# Side-chain requirements of a nanobody against an actinomycete ASCH protein

The target was an ASC-1-like (ASCH) protein from Actinomycetes, possibly a single domain of it: MNLYRRYFDLVAAGRKTVEVRVQYPSLRDLAAGRYLRFACGQDECLVRVVRVARYTSFEEMLDAEGPARVDPDASREEQLSSIRGIYGPEKEALGVLAIEIERVAA

The starting binder was a 117-residue nanobody: QVQLQESGGGLVEAGGSLRLSCLGSGLTSDIIYTGWFRQAPGKEREFVASISRSGSSTNYADSVKGRFTISRDNAKNTVYLQMSSLKPEDTAVYYCAGLLRSGDQVWGQGTQVTVSS

Structure prediction before any mutation:
């Protein structure tokens, strides 16, 4: 899965513990105990999926999960604006996934 | 197989500097993250610093921020830890560790760093 550098760094540092996606069909079977590989350019990091939760909107997801778990360096409103800038309203209508992750470290 | 070998440890006076090297050999392309860890006598091993494969992402323990710099030279398959403003509490065995794409870890044998006051 690809991440912008800012979010990749937060995951790799263990500071971001919730990843946000839309409910694409390719993510239907994502479940706890799976491993995910995040990529940014040539870099990659490995995480273990702890929990997957489904929501109807990004607002509902941020209120339930806590904004600091998604991005500890941004306010709820900044995160909502950024996420909606990435996906747009037609993608949000597919539904939202909150993926709780634990970094795999050396 | 992947192997890591540390070097550059030694005795240094407080306020001094030392550079550790971690040389990778074998299937080093399988390493996705490399880190330095340290263990003082009677203490648990603790994280010091880490670097991504490209070198573009780095992390530091709060206790070493501003004093230690992790870097890499991919042409030499080597990761460095530049230690400056050394303190007696930095005395430890320093380990290089690699996280493989598989999720497995590889560890070096360790190198002793002793900081005298």

The site on the target comprised helical residues (Arg5, Phe8, Asp9, Ala12, Ala13), strand residues (Arg37, Asp43 to Leu46) and loop residues (Gln42, Val104 to Ala106). All structures and binding changes described here were computed, and none was measured. Residues are numbered sequentially along each chain, without an antibody numbering scheme. Each mutant was built on, and compared with, the best design up to that point, called the current lead.

## CDR2 and the flanking loops

Arg53 to Ala in the binder's CDR2 was predicted to reduce affinity sharply relative to the starting design. Arginine had formed a salt bridge with target Glu44 and a hydrogen bond to the backbone of Gln42, while its own backbone bonded to Asp43. The mutant could not be placed reliably, perhaps because a methyl group offers neither reach nor positive charge to this acidic strand.

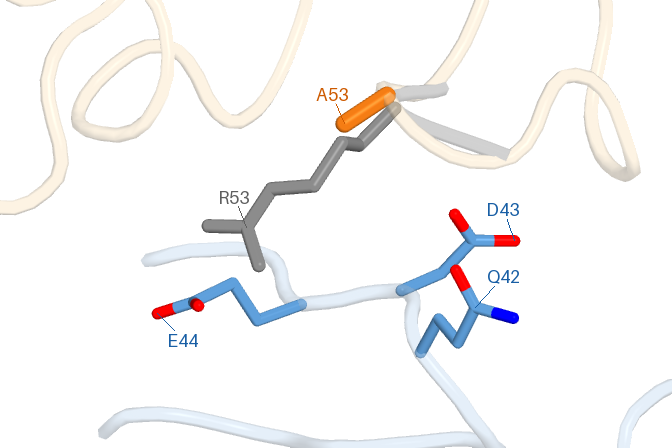
Arg53 to Ala, overlaid on the earlier pose near target Gln42, Asp43 and Glu44, with the old side chain gray, the new one orange and target residues blue. Throughout, dashed lines are the polar contacts of just the one model drawn; the text goes by what most predictions agree on, which may be fewer bonds.

Ser54 to Asp, also in CDR2, was a large loss for predicted binding. Serine had hydrogen-bonded to target Asp43 through both its backbone and its hydroxyl. No dependable complex emerged, plausibly because aspartate replaced a hydrogen-bond donor with a negative charge beside another carboxylate.

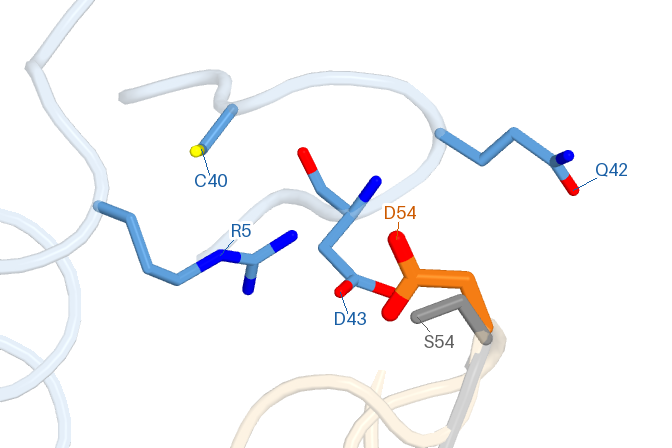
Ser54 to Asp, overlaid on the earlier pose near target Arg5, Gln42 and Asp43.

For Gly55 to Pro in CDR2, combined with Leu99 to Val in CDR3, the predicted result was much weaker binding. Gly55 had made no lasting target contact, whereas Leu99 had rested against target Val104, Ala105 and Ala106. The mutant's placement was uncertain. Proline may have distorted the loop or valine may have been too short, but the two effects could not be separated.

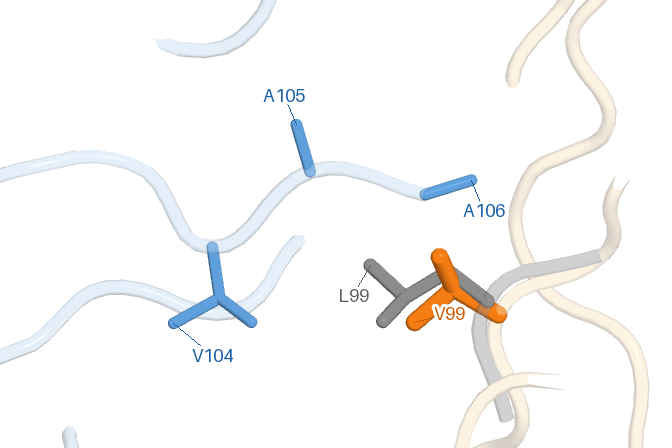
Leu99 to Val, overlaid on the earlier pose near target Val104, Ala105 and Ala106.

The paired CDR2 substitutions Ser52 to Met and Ser57 to Tyr greatly reduced modelled affinity. Ser52 had hydrogen-bonded to and packed against target Asp43, and Ser57 had bonded to Arg5 and Asp9 on the helix. The mutant had no well-defined binding mode. Either larger residue could have crowded a space suited to a small hydroxyl.

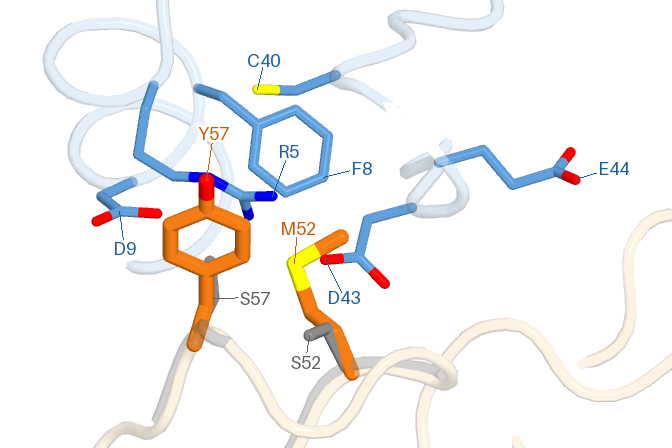
Ser52 to Met and Ser57 to Tyr, overlaid on the earlier pose near target Arg5, Asp9 and Asp43.

With Ile32 to Arg in CDR1, predicted affinity fell far below that of the starting design, which remained the current lead. Isoleucine had packed against target Glu44 and Cys45. Despite the nearby glutamate, arginine yielded no credible complex, suggesting that shape mattered more here than complementary charge.

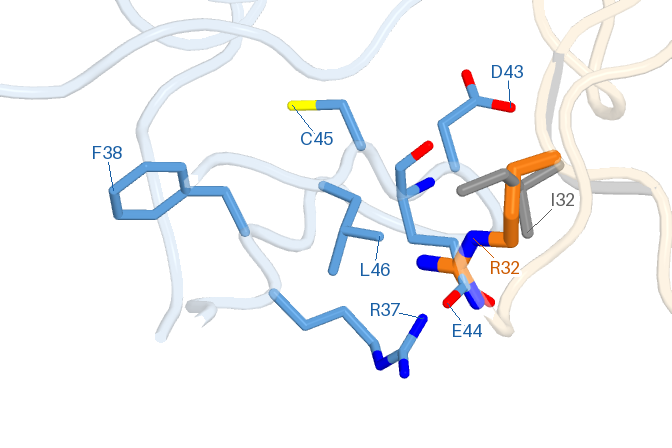
Ile32 to Arg, overlaid on the earlier pose near target Arg37, Glu44 and Cys45.

## Contacts with the target's helix and acidic strand

When the binder took on Ser56 to Gln in CDR2, its predicted engagement with the target was enhanced. Serine had only grazed target Arg5 and Asp43, whereas glutamine lay against Arg5. The longer, uncharged side chain apparently spanned a gap that serine had left open. This mutant became the current lead.

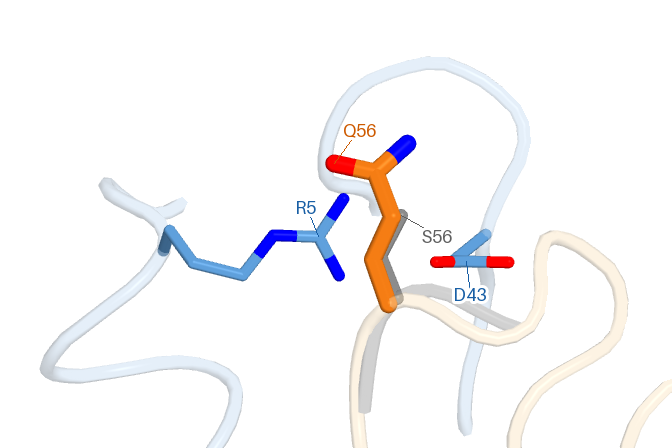
Ser56 to Gln, shown with target Arg5 and Asp43.

Arg53 to Ile was predicted to reduce affinity compared with the new lead. Isoleucine kept the backbone hydrogen bond to target Asp43 but lost the bond to Gln42 and the salt bridge with Glu44. Elsewhere, binder Leu99 gained contact with target Ala106 as binder Trp107 lost it. The penalty was milder than for alanine, though on a different background, so bulk may have compensated in part for the missing charge.

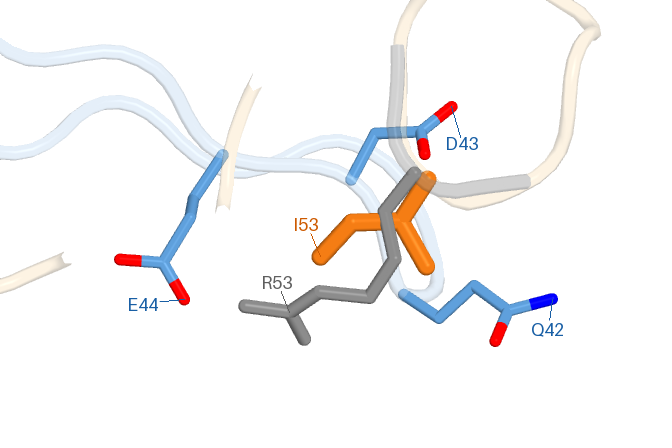
Arg53 to Ile, shown with target Gln42, Asp43 and Glu44.

Ser57 to Gly was a major loss for computed binding, and the complex could no longer be modelled with confidence. Glycine removed the hydroxyl that had linked target Arg5 and Asp9, and may also have loosened CDR2. Since no bulk was added, the result suggested that serine itself contributed.

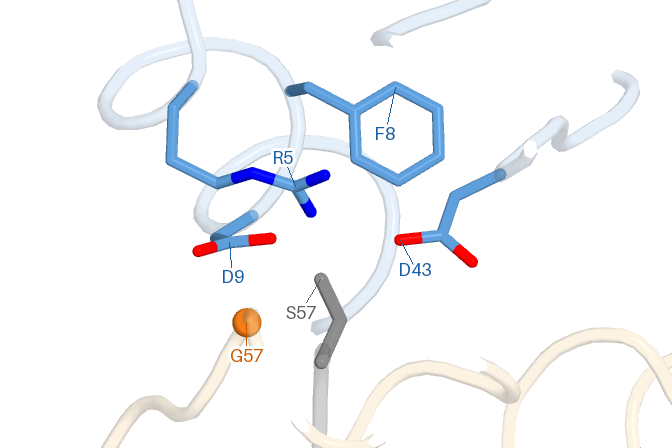
Ser57 to Gly, shown with target Arg5, Phe8, Asp9 and Asp43.

Arg101 to Tyr in CDR3 was predicted to give much poorer binding. Arginine had packed against target Glu44 and formed a salt bridge with it, while its backbone bonded to Arg37. No trustworthy arrangement was found with tyrosine, whose rigid, neutral ring presumably could not replace a flexible cation.

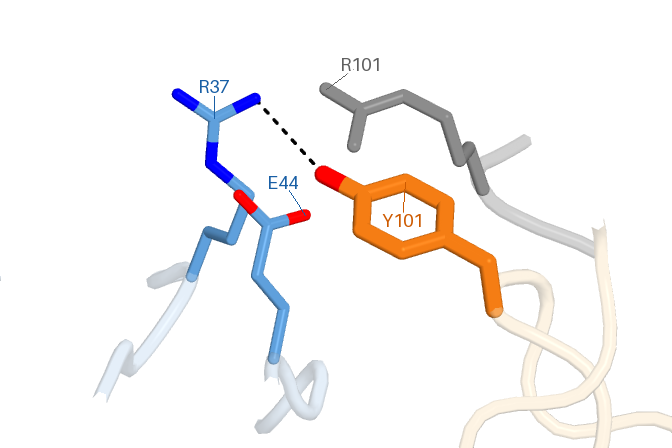
Arg101 to Tyr, shown with target Arg37 and Glu44.

The Ser54 to Thr substitution enhanced predicted affinity. Threonine retained both hydrogen bonds to target Asp43 and added packing against Gln42 and Asp43, while binder Gln56 gained a hydrogen bond to target Arg5. Unlike aspartate, it preserved the donor hydroxyl, and its extra methyl group probably tightened the fit. The current lead now carried Thr54 and Gln56.

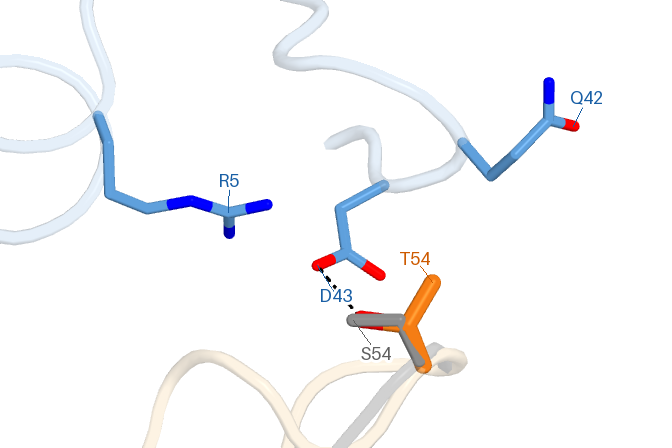
Ser54 to Thr, shown with target Arg5, Gln42 and Asp43.

## The strand face and adjoining loops

With Ile32 to Phe, computed affinity dropped steeply relative to the current lead. The packing against target Glu44 and Cys45 gave way to an unresolved binding mode. Hydrophobicity alone was evidently insufficient, and the flat ring may have fitted the strand poorly.

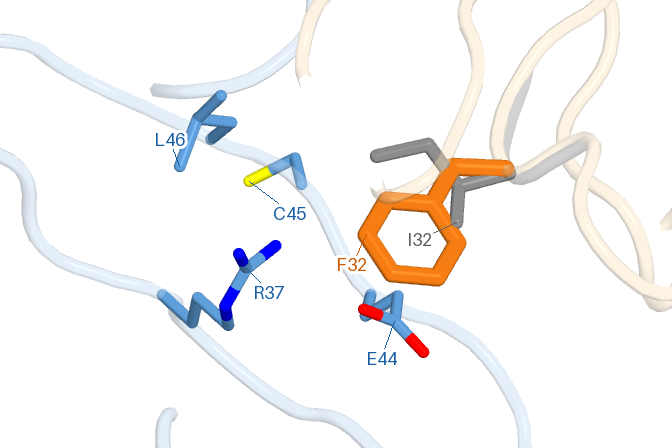
Ile32 to Phe, overlaid on the earlier pose near target Glu44, Cys45 and Leu46.

When the binder took on Arg53 to Lys together with Asn59 to Asp, both in CDR2, its modelled engagement improved. Lysine kept the backbone bond to target Asp43 but lost arginine's salt bridge with Glu44, and Asp59 only brushed target Ala13, where asparagine had packed. These diminished contacts did not explain the gain, and neither substitution was tested alone. The salt bridge was apparently dispensable in this setting, although lysine preserved a positive charge near the acidic strand. Both substitutions passed into the current lead.

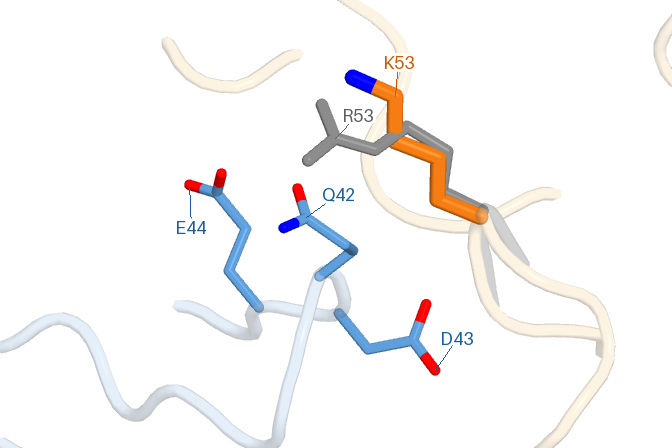
Arg53 to Lys, shown with target Gln42, Asp43 and Glu44.

Ser52 to Ala was predicted to weaken affinity severely, leaving the binder without a reliable position on the target. The substitution removed only the hydroxyl that had bonded to target Asp43. That bond therefore appeared important, and its loss could also have contributed in the earlier methionine mutant.

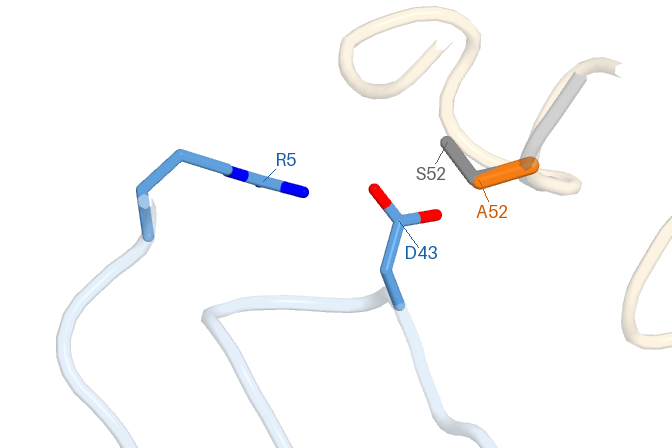
Ser52 to Ala, overlaid on the earlier pose near target Arg5 and Asp43.

Ile32 to Leu was a heavy loss for predicted binding. Leucine matches isoleucine in size and hydrophobicity but branches one carbon farther from the backbone. The absence of a convincing complex suggested that packing against target Glu44 and Cys45 depended on precise shape.

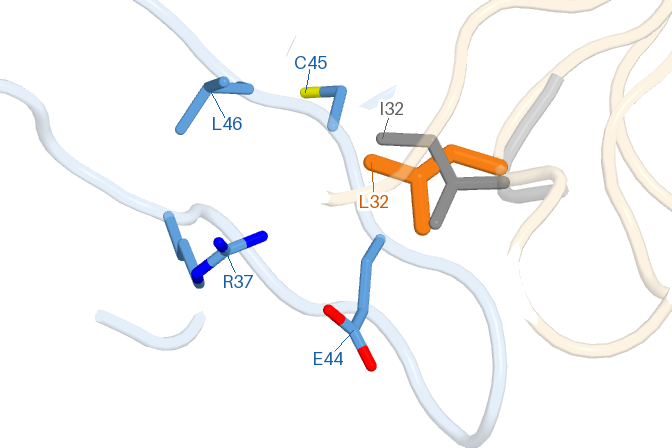
Ile32 to Leu, shown with target Arg37, Glu44, Cys45 and Leu46.

For Ile32 to Thr, the predicted result was far weaker binding, again without a settled placement. Threonine branches where isoleucine does, but is shorter and polar. Taken with the other substitutions here, this implied that the surface at target Glu44 and Cys45 favored isoleucine's combination of branching, length and nonpolar character.

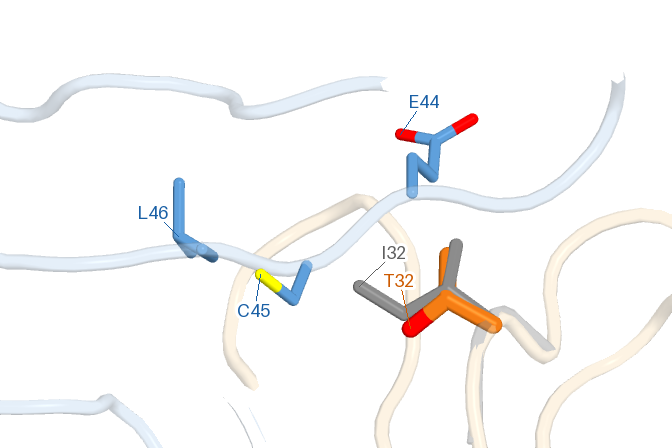
Ile32 to Thr, overlaid on the earlier pose near target Glu44, Cys45 and Leu46.

The combined Ser52 to Arg and Leu99 to Ala substitutions strongly reduced predicted affinity, and the modelled complex was unreliable. Arginine replaced the hydroxyl bonded to target Asp43, while alanine shortened the side chain that had lain against target Val104 and Ala105. Losing serine might have sufficed, as the Ala52 mutant suggested, so the role of Leu99 remained unresolved.

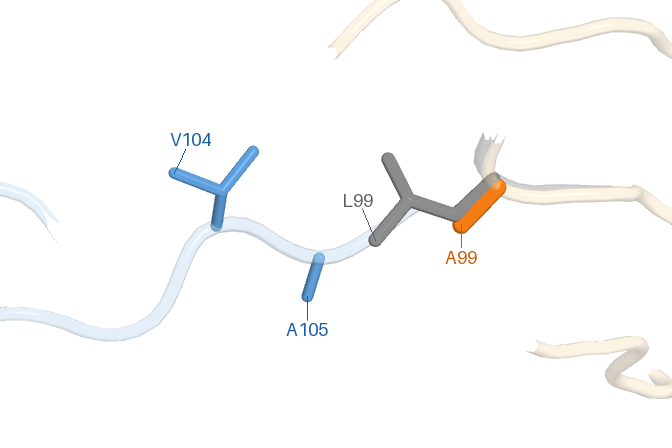
Leu99 to Ala, overlaid on the earlier pose near target Val104 and Ala105.

## The resulting interface

The best design carried Arg53 to Lys, Ser54 to Thr, Ser56 to Gln and Asn59 to Asp, all in CDR2. Its interface was modelled with confidence, and it was predicted to bind far better than the starting nanobody.

Its sequence was: QVQLQESGGGLVEAGGSLRLSCLGSGLTSDIIYTGWFRQAPGKEREFVASISKTGQSTDYADSVKGRFTISRDNAKNTVYLQMSSLKPEDTAVYYCAGLLRSGDQVWGQGTQVTVSS

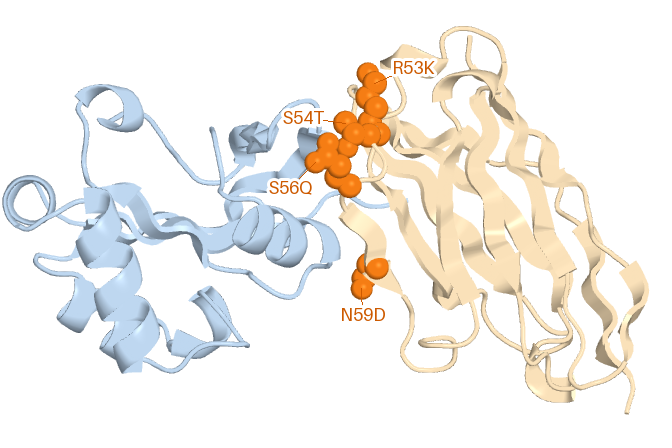
The final complex, with the target pale blue, the binder pale orange and side chains that differ from the start as orange spheres.

The predictions favored small hydroxyl-bearing residues against the target's charged side chains: binder Ser52 and Thr54 at target Asp43, and binder Ser57 at target Arg5 and Asp9. Glutamine at binder position 56 added a longer polar contact with Arg5. Long, positively charged residues were preferred near target Glu44, with arginine at binder position 101 and arginine or lysine at 53, the lysine having been tested only alongside Asp59.

Among the packing contacts, binder Ile32 against target Glu44 and Cys45 tolerated none of the replacements tried. Binder Tyr33 covered target Phe8 and Ala12, and binder Phe37, Leu99, Gln105 and Trp107 met target Val104 to Ala106, although none of these was varied on its own. The predictions argued against removing the hydroxyls at binder positions 52 and 57, placing a negative charge at 54, neutralizing 53 or 101, and making even conservative changes at 32.